Q: The target is a DUF1398 domain-containing protein from Actinomycetes.

Target sequence: MNSVERLAQAQRHGMHIRPETHGFPYLAEALRLAGVRLIRFDVASGGALYVMDSGVVHQPGGPLHGEPVAVAQFDQQALVSAIDADKAGAITFPEFLRRCWTAGVVGYEVDTIERTCTYFGAPDGRYVESYPAVTLDRLTNPG

Starting minibinder: MYLLEVQGKVVEITDDIPRYEVELDNGNTVIIEYLDYKDEDGEDLFFSYIEDPSGKEVKKGLYLTFEELKEFVKQL

Predicted structure:
Amino acid sequence: MNSVERLAQAQRHGMHIRPETHGFPYLAEALRLAGVRLIRFDVASGGALYVMDSGVVHQPGGPLHGEPVAVAQFDQQALVSAIDADKAGAITFPEFLRRCWTAGVVGYEVDTIERTCTYFGAPDGRYVESYPAVTLDRLTNPG
Amino acid sequence: MYLLEVQGKVVEITDDIPRYEVELDNGNTVIIEYLDYKDEDGEDLFFSYIEDPSGKEVKKGLYLTFEELKEFVKQL
């Protein structure tokens, strides 16, 4: 199985098992188990690079804009509100990216080992958060 | 290669076929995927879940070693 296929499988499984709220840690752990170490999102393009033990995969996304647009000033409070809405399951991932862009976020990175998400603006602005460790669902003995 | 028994049906699992579907006595289907990576202890992993006849998930998927997969399908 090549890196593209492994990533697609892990994404499908992670999306399958994650809860509707606070689901990101479960998706991230499914990706980590499949060998994903770092994800670099580009907010405007909606695309990402997945750095895996098995290789690096570029996944294209849905661009937010069809024409040149200015980057907004980095707004940490707006970003935190978007993150909170995402954690609550109140918005879709495309809507999360739109809110990140409006908050002046041009990209963010997920480190699956340190369990951090680092958001950044341009030319400056940075916000780091951590997400909890989780255990993926496994068969357990009744008891 | 693994041999798995599901409600009397024998499934031969090999690394060149990553996905298996087995119809259960109640009309649901168990989906078994042989993953191309291992758990922290170096054991082969599988991902398995159950769908109803319309293809809707009726049980969230599980990550399982082969021994766990054998126990999972016995409980169906």

A: Structures and outcomes here are all computed, with each effect judged by how a model scores the interface and nothing measured in a lab.

Q: What does E68Q, in the binder's helix, do in the first round?

A: It ranks about level with the start, which remains the incumbent. E68 forms a salt bridge with target R138; glutamine instead hydrogen-bonds to the backbone of target R138 and T140 and lies along L139 to P142. Binder Y63 loses a backbone hydrogen bond, so gains and losses may cancel.

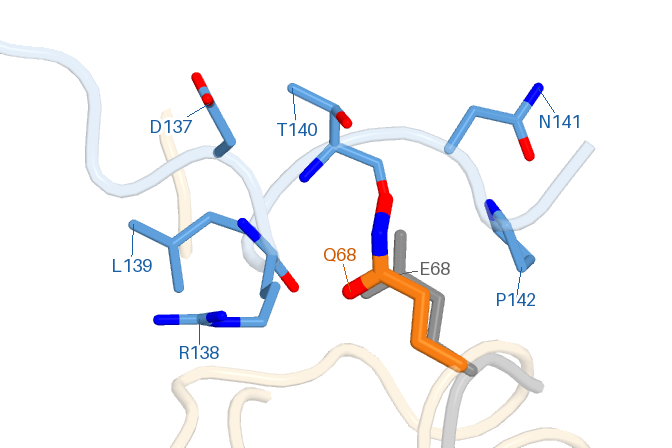
E68Q beside target D137 to P142, with the old side chain gray, the new one orange and target residues blue. In every panel, a dashed line is a polar contact in that particular model; the text goes by what most predictions agree on, which may be fewer bonds.

Q: And E57S, in a loop?

A: Predicted affinity is higher, making this the incumbent. Serine keeps the hydrogen bond to target H16 with less bulk, and the backbone of binder G61 now bonds to that histidine too. The shorter side chain may let the loop settle around it.

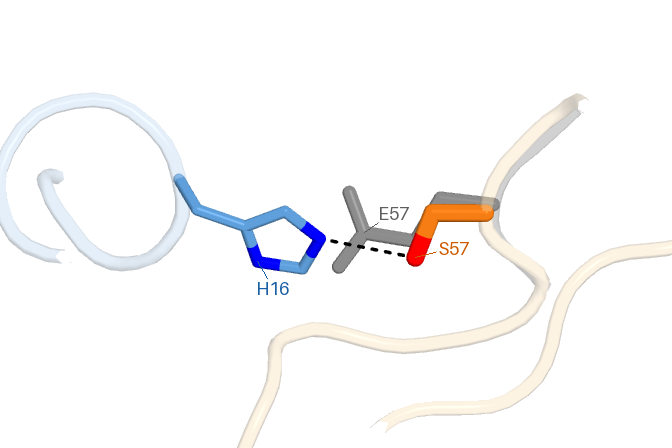
E57S next to target H16.

Q: What about G61L, in the same loop?

A: It ranks far lower. The model cannot place this binder reliably, so there are no new contacts to read. Glycine probably supplies the room or backbone shape needed for its bond to target H16.

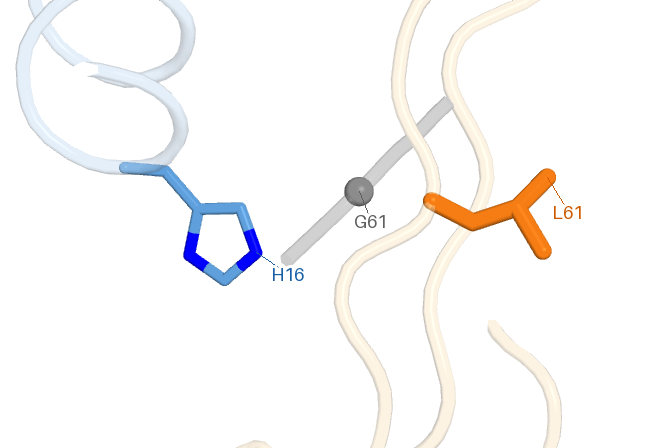
G61L with target H16.

Q: How does the loop change L35F fare?

A: It is inferior by the score. Leucine only grazes target Q9 and H13, whereas phenylalanine rests against both. The added contact does not explain the drop, though the ring may fit awkwardly against that helix.

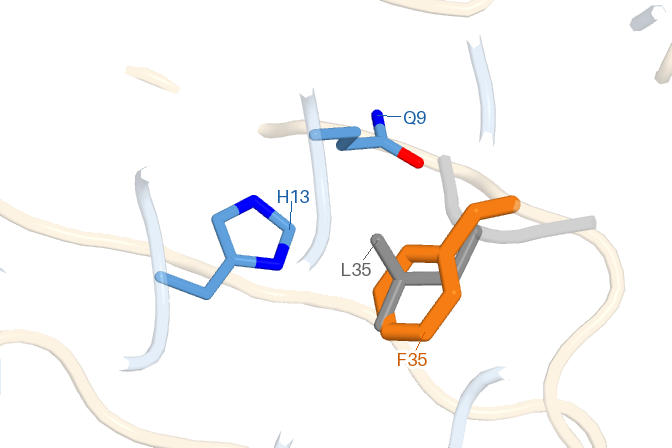
L35F beside target Q9 and H13.

Q: Suppose L35Y comes together with F47P?

A: The pair is predicted to bind far more weakly, and no dependable complex emerges. Proline removes a ring that covers target H13, H16 and I17, and it tends to disrupt strands like this one. Tyrosine adds bulk at 35, so either change could be responsible.

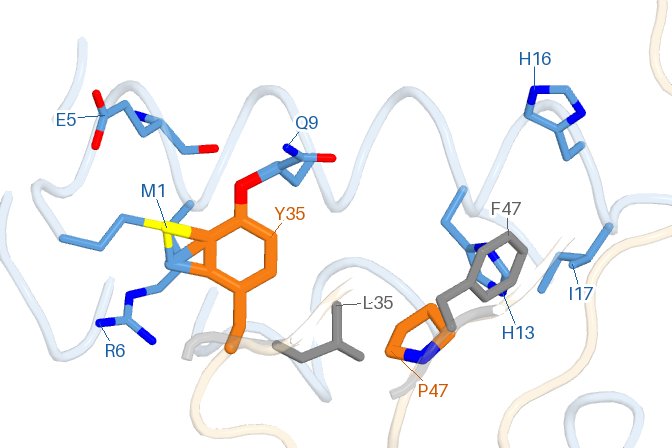
L35Y and F47P near target Q9, H13, H16 and I17.

Q: What happens with L35R?

A: Predicted affinity falls sharply, and the binder's placement is again uncertain. A long, positive side chain may be a poor match near target Q9 and H13, on a helix that already carries R6 and R12.

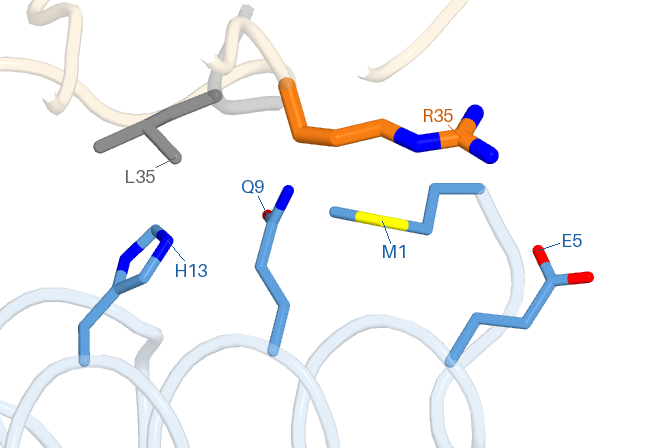
L35R near target M1, E5, Q9 and H13.

Q: The next round pairs two loop changes, E40D and K59Q. What results?

A: The pair ranks higher and is carried forward. In the incumbent, E40 has no lasting contact; aspartate forms a salt bridge with target R32, despite sitting near the target's negative E29. Position 59 only brushes target H16 either way, while binder L62 and L64 gain contact with target R138. The bridge is a plausible cause, but neither change is tested alone.

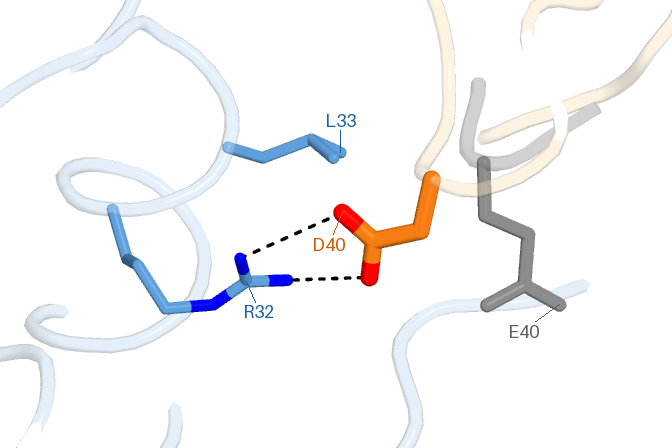
E40D beside target R32 and L33.

Q: What does the loop change L45A do?

A: Predicted affinity is about the same, and the incumbent stays. Alanine gives up leucine's contact with target L33, suggesting that this hydrophobic touch contributes little.

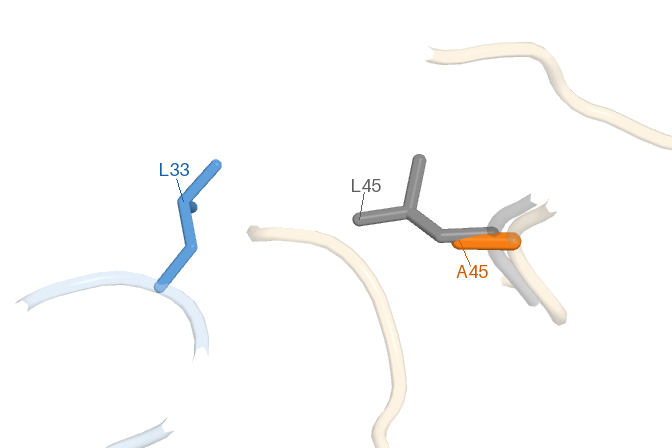
L45A next to target L33.

Q: How about Y37F with K60T, both in loops?

A: Together they are inferior by the score. Phenylalanine still meets target R6, L33 and A34, and threonine still meets target I17, although binder L45 slips off target L33. These contacts reveal little. Losing the hydroxyl or the lysine's charge could matter.

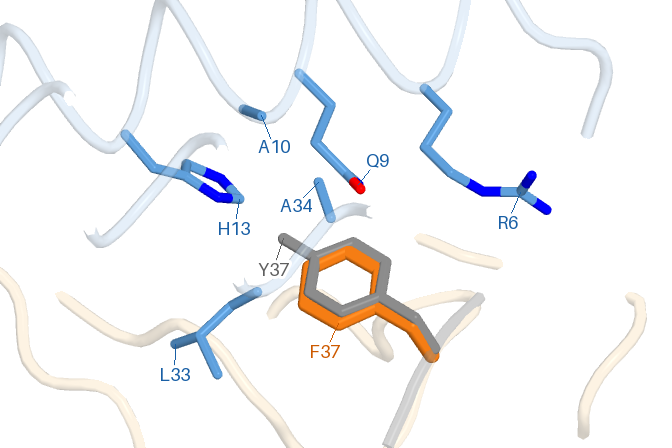
Y37F among target R6, Q9, L33 and A34.

Q: And F47I, on its strand?

A: It ranks far lower. Phenylalanine spans target H13, H16 and I17, but isoleucine reaches only H13. A broad aromatic ring seems necessary to cover this stretch of helix, and being hydrophobic is not enough.

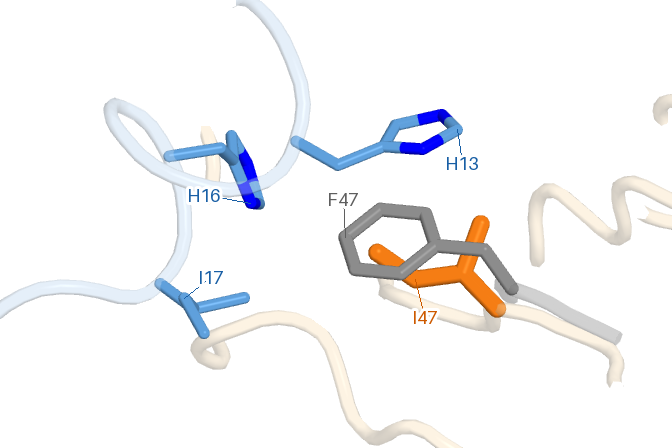
F47I facing target H13, H16 and I17.

Q: What comes of L62F, on the last strand?

A: The ranking hardly moves, so L62 stays. The ring adds target L139 to the existing contact with R138, while binder Y63 shifts from target L33 toward H13 and A30. The contacts rearrange with no evident net benefit.

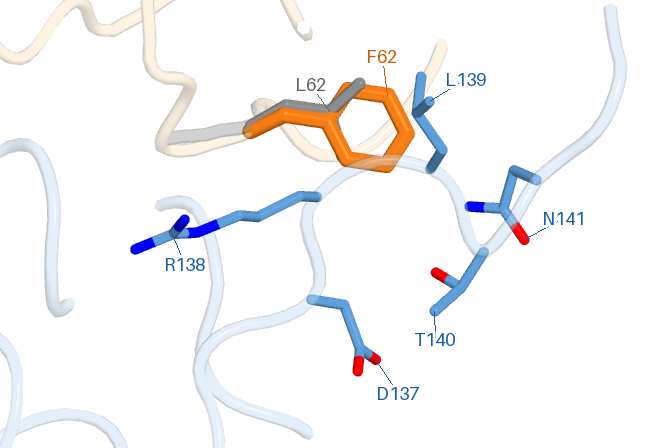
L62F along target D137 to N141.

Q: What about L45F?

A: This variant is predicted to bind more weakly. Phenylalanine keeps target L33 and also reaches R138, so lost contact is not the explanation. Since alanine is tolerated, extra bulk may be the difficulty.

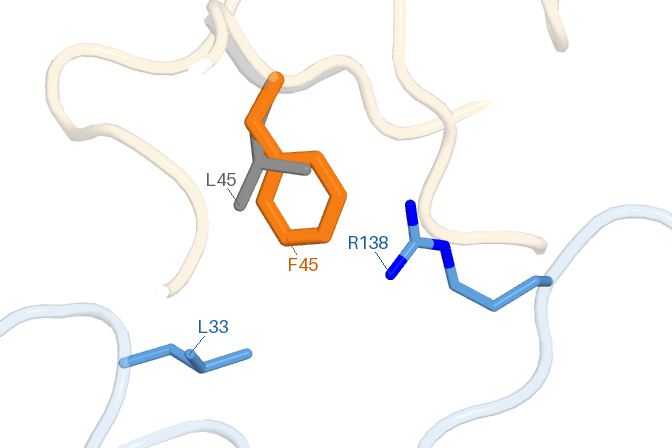
L45F with target L33 and R138.

Q: How does Y63L, on the last strand, turn out?

A: It is superior by the score and becomes the incumbent. Tyrosine lies against target L33 and L136; leucine nestles among I17, A30 and L136 and forms a backbone-to-backbone hydrogen bond with L136. Binder K60 also bonds to the backbone of target R18, and binder L35 and Q59 gain contact with target H13 and L139, respectively. The smaller side chain appears to fit this hydrophobic patch better, reseating the binder.

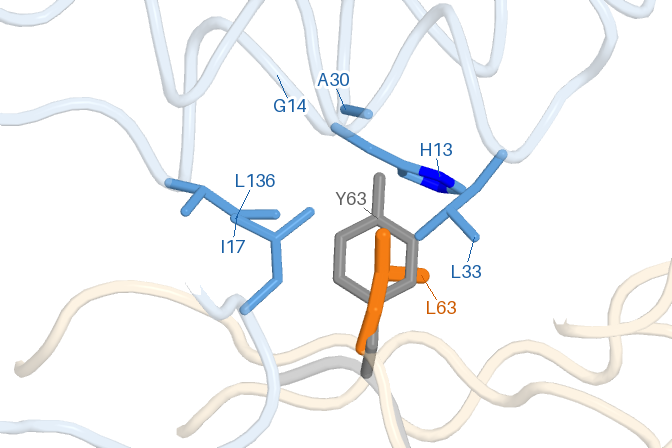
Y63L among target I17, A30, L33 and L136.

Q: What if S57E restores the original glutamate?

A: Predicted affinity is much lower. Glutamate still hydrogen-bonds to target H16, but binder Y49 and G61 both lose their hold on that histidine. This supports the idea that a small residue at 57 lets its neighbours close in.

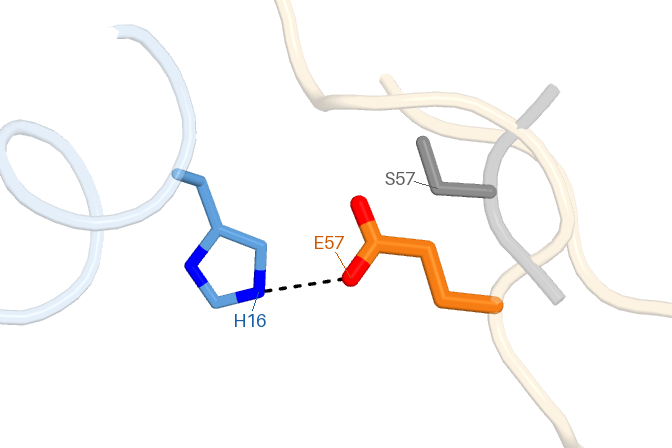
S57E beside target H16.

Q: What does E68Q do in this design?

A: Now it ranks higher, and it is kept. Here E68 sits against target D137, a like charge, whereas at the start it paired with R138. Neutral glutamine hydrogen-bonds to D137, presumably relieving the repulsion. The value of a change can thus depend on the surrounding design.

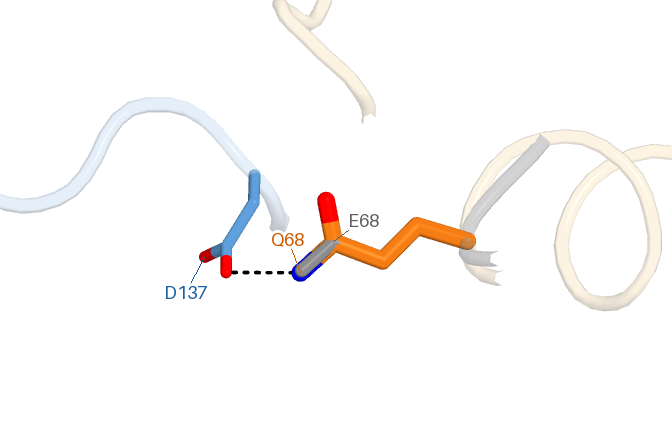
E68Q next to target D137.

Q: And Y37F combined with Q59R?

A: The model expects weaker binding. Phenylalanine retains target L33 and A34 but loses R6, while arginine leaves target L139 and only skims H16. Both pairs containing Y37F rank lower, which hints that the hydroxyl helps without isolating it.

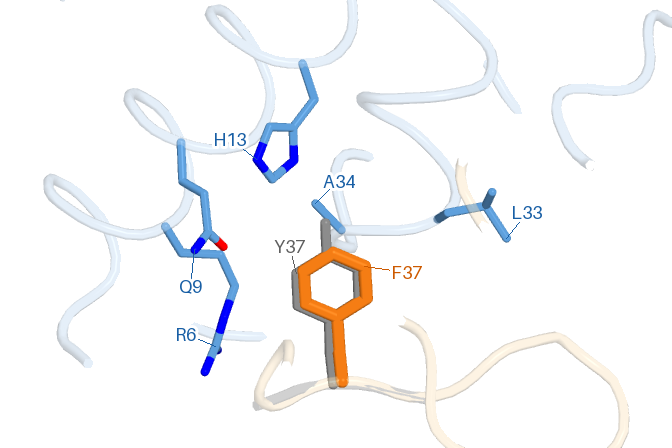
Y37F near target R6, L33 and A34.

Q: What follows from L63Y?

A: It is inferior by the score. Tyrosine gives up target I17 and A30 for L33, and the backbone pairing moves from target L136 to D137. Binder L35, Q59 and L64 lose contacts too, consistent with leucine seating the interface better.

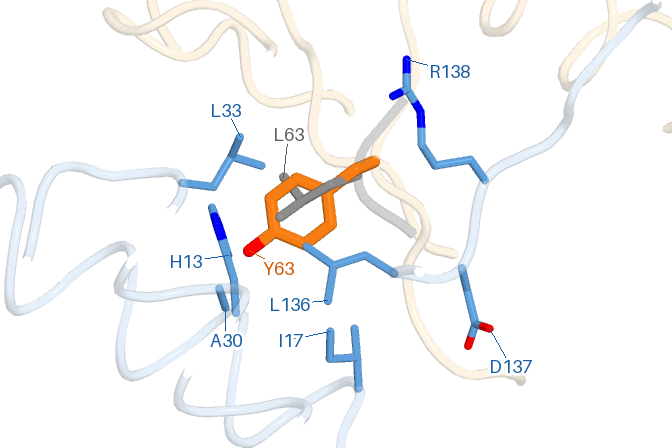
L63Y among target I17, A30, L33, L136 and D137.

Q: And Y34N together with L63Y?

A: That ranks far lower. Tyrosine 63 touches target H13, I17 and L136 but lacks the backbone pairing, and asparagine 34 scarcely reaches target Q9. The drop exceeds that of L63Y alone, so Y34N probably adds harm. Y34 has no stable target contact and may instead support the binder's sheet.

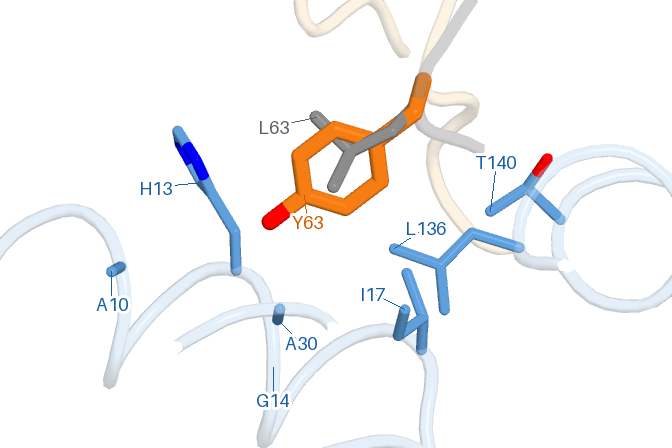
L63Y near target H13, I17, A30 and L136.

Q: What about L35R with K60L?

A: Predicted binding is far weaker, with no trustworthy arrangement of the chains. The changes replace a leucine touching target H13 and a lysine bonded to the backbone of target R18. L35R alone ranks far lower on an earlier incumbent, so the effect of K60L is unclear.

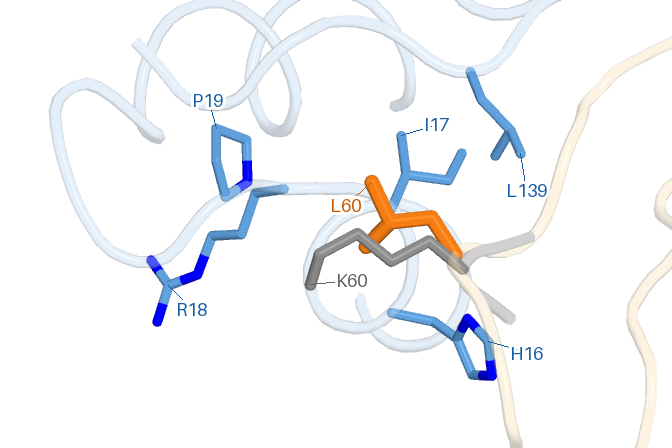
K60L near target H16 to P19 and L139, with the variant laid onto the earlier design's pose.

Q: Which design is best overall?

A: The one carrying E40D, K59Q, E57S, Y63L and E68Q ranks far above the start, with a confidently predicted interface.

Its sequence: MYLLEVQGKVVEITDDIPRYEVELDNGNTVIIEYLDYKDDDGEDLFFSYIEDPSGKSVQKGLLLTFEQLKEFVKQL

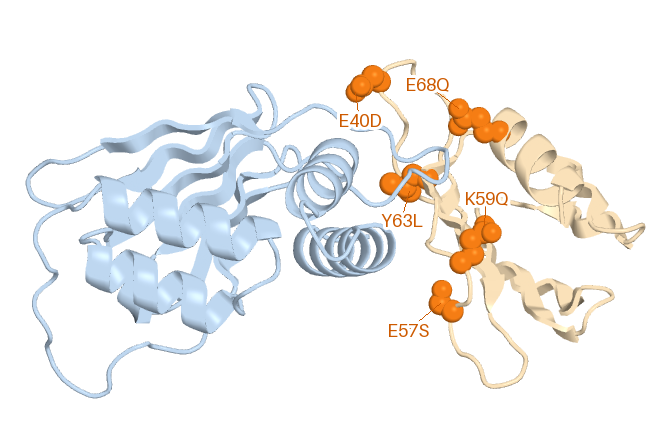
The final complex, with the target pale blue, the binder pale orange and side chains that differ from the start as orange spheres.

Q: What does this target want from a binder?

A: The predictions favor close cover of the target helix bearing H13, H16 and I17: a broad aromatic ring at binder 47, with Y49, a small hydrogen-bonding serine at 57 and glycine at 61 gathered around H16. They favor leucine at 63, filling the patch of target I17, A30 and L136, and neutral glutamine at 68 when it faces target D137.

Around that core, binder E33, D36 and D40 pair with target R12, R6 and R32, binder Y37 covers target L33 and A34, and binder K60 holds the backbone of target R18, though none of these is tested alone. Position 62 tolerates phenylalanine and 45 tolerates alanine.

The predictions argue against rings or arginine at 35, a ring at 45, loss of the ring at 47, glutamate at 57, bulk at 61 and a negative charge beside target D137. More contact does not reliably earn a higher rank.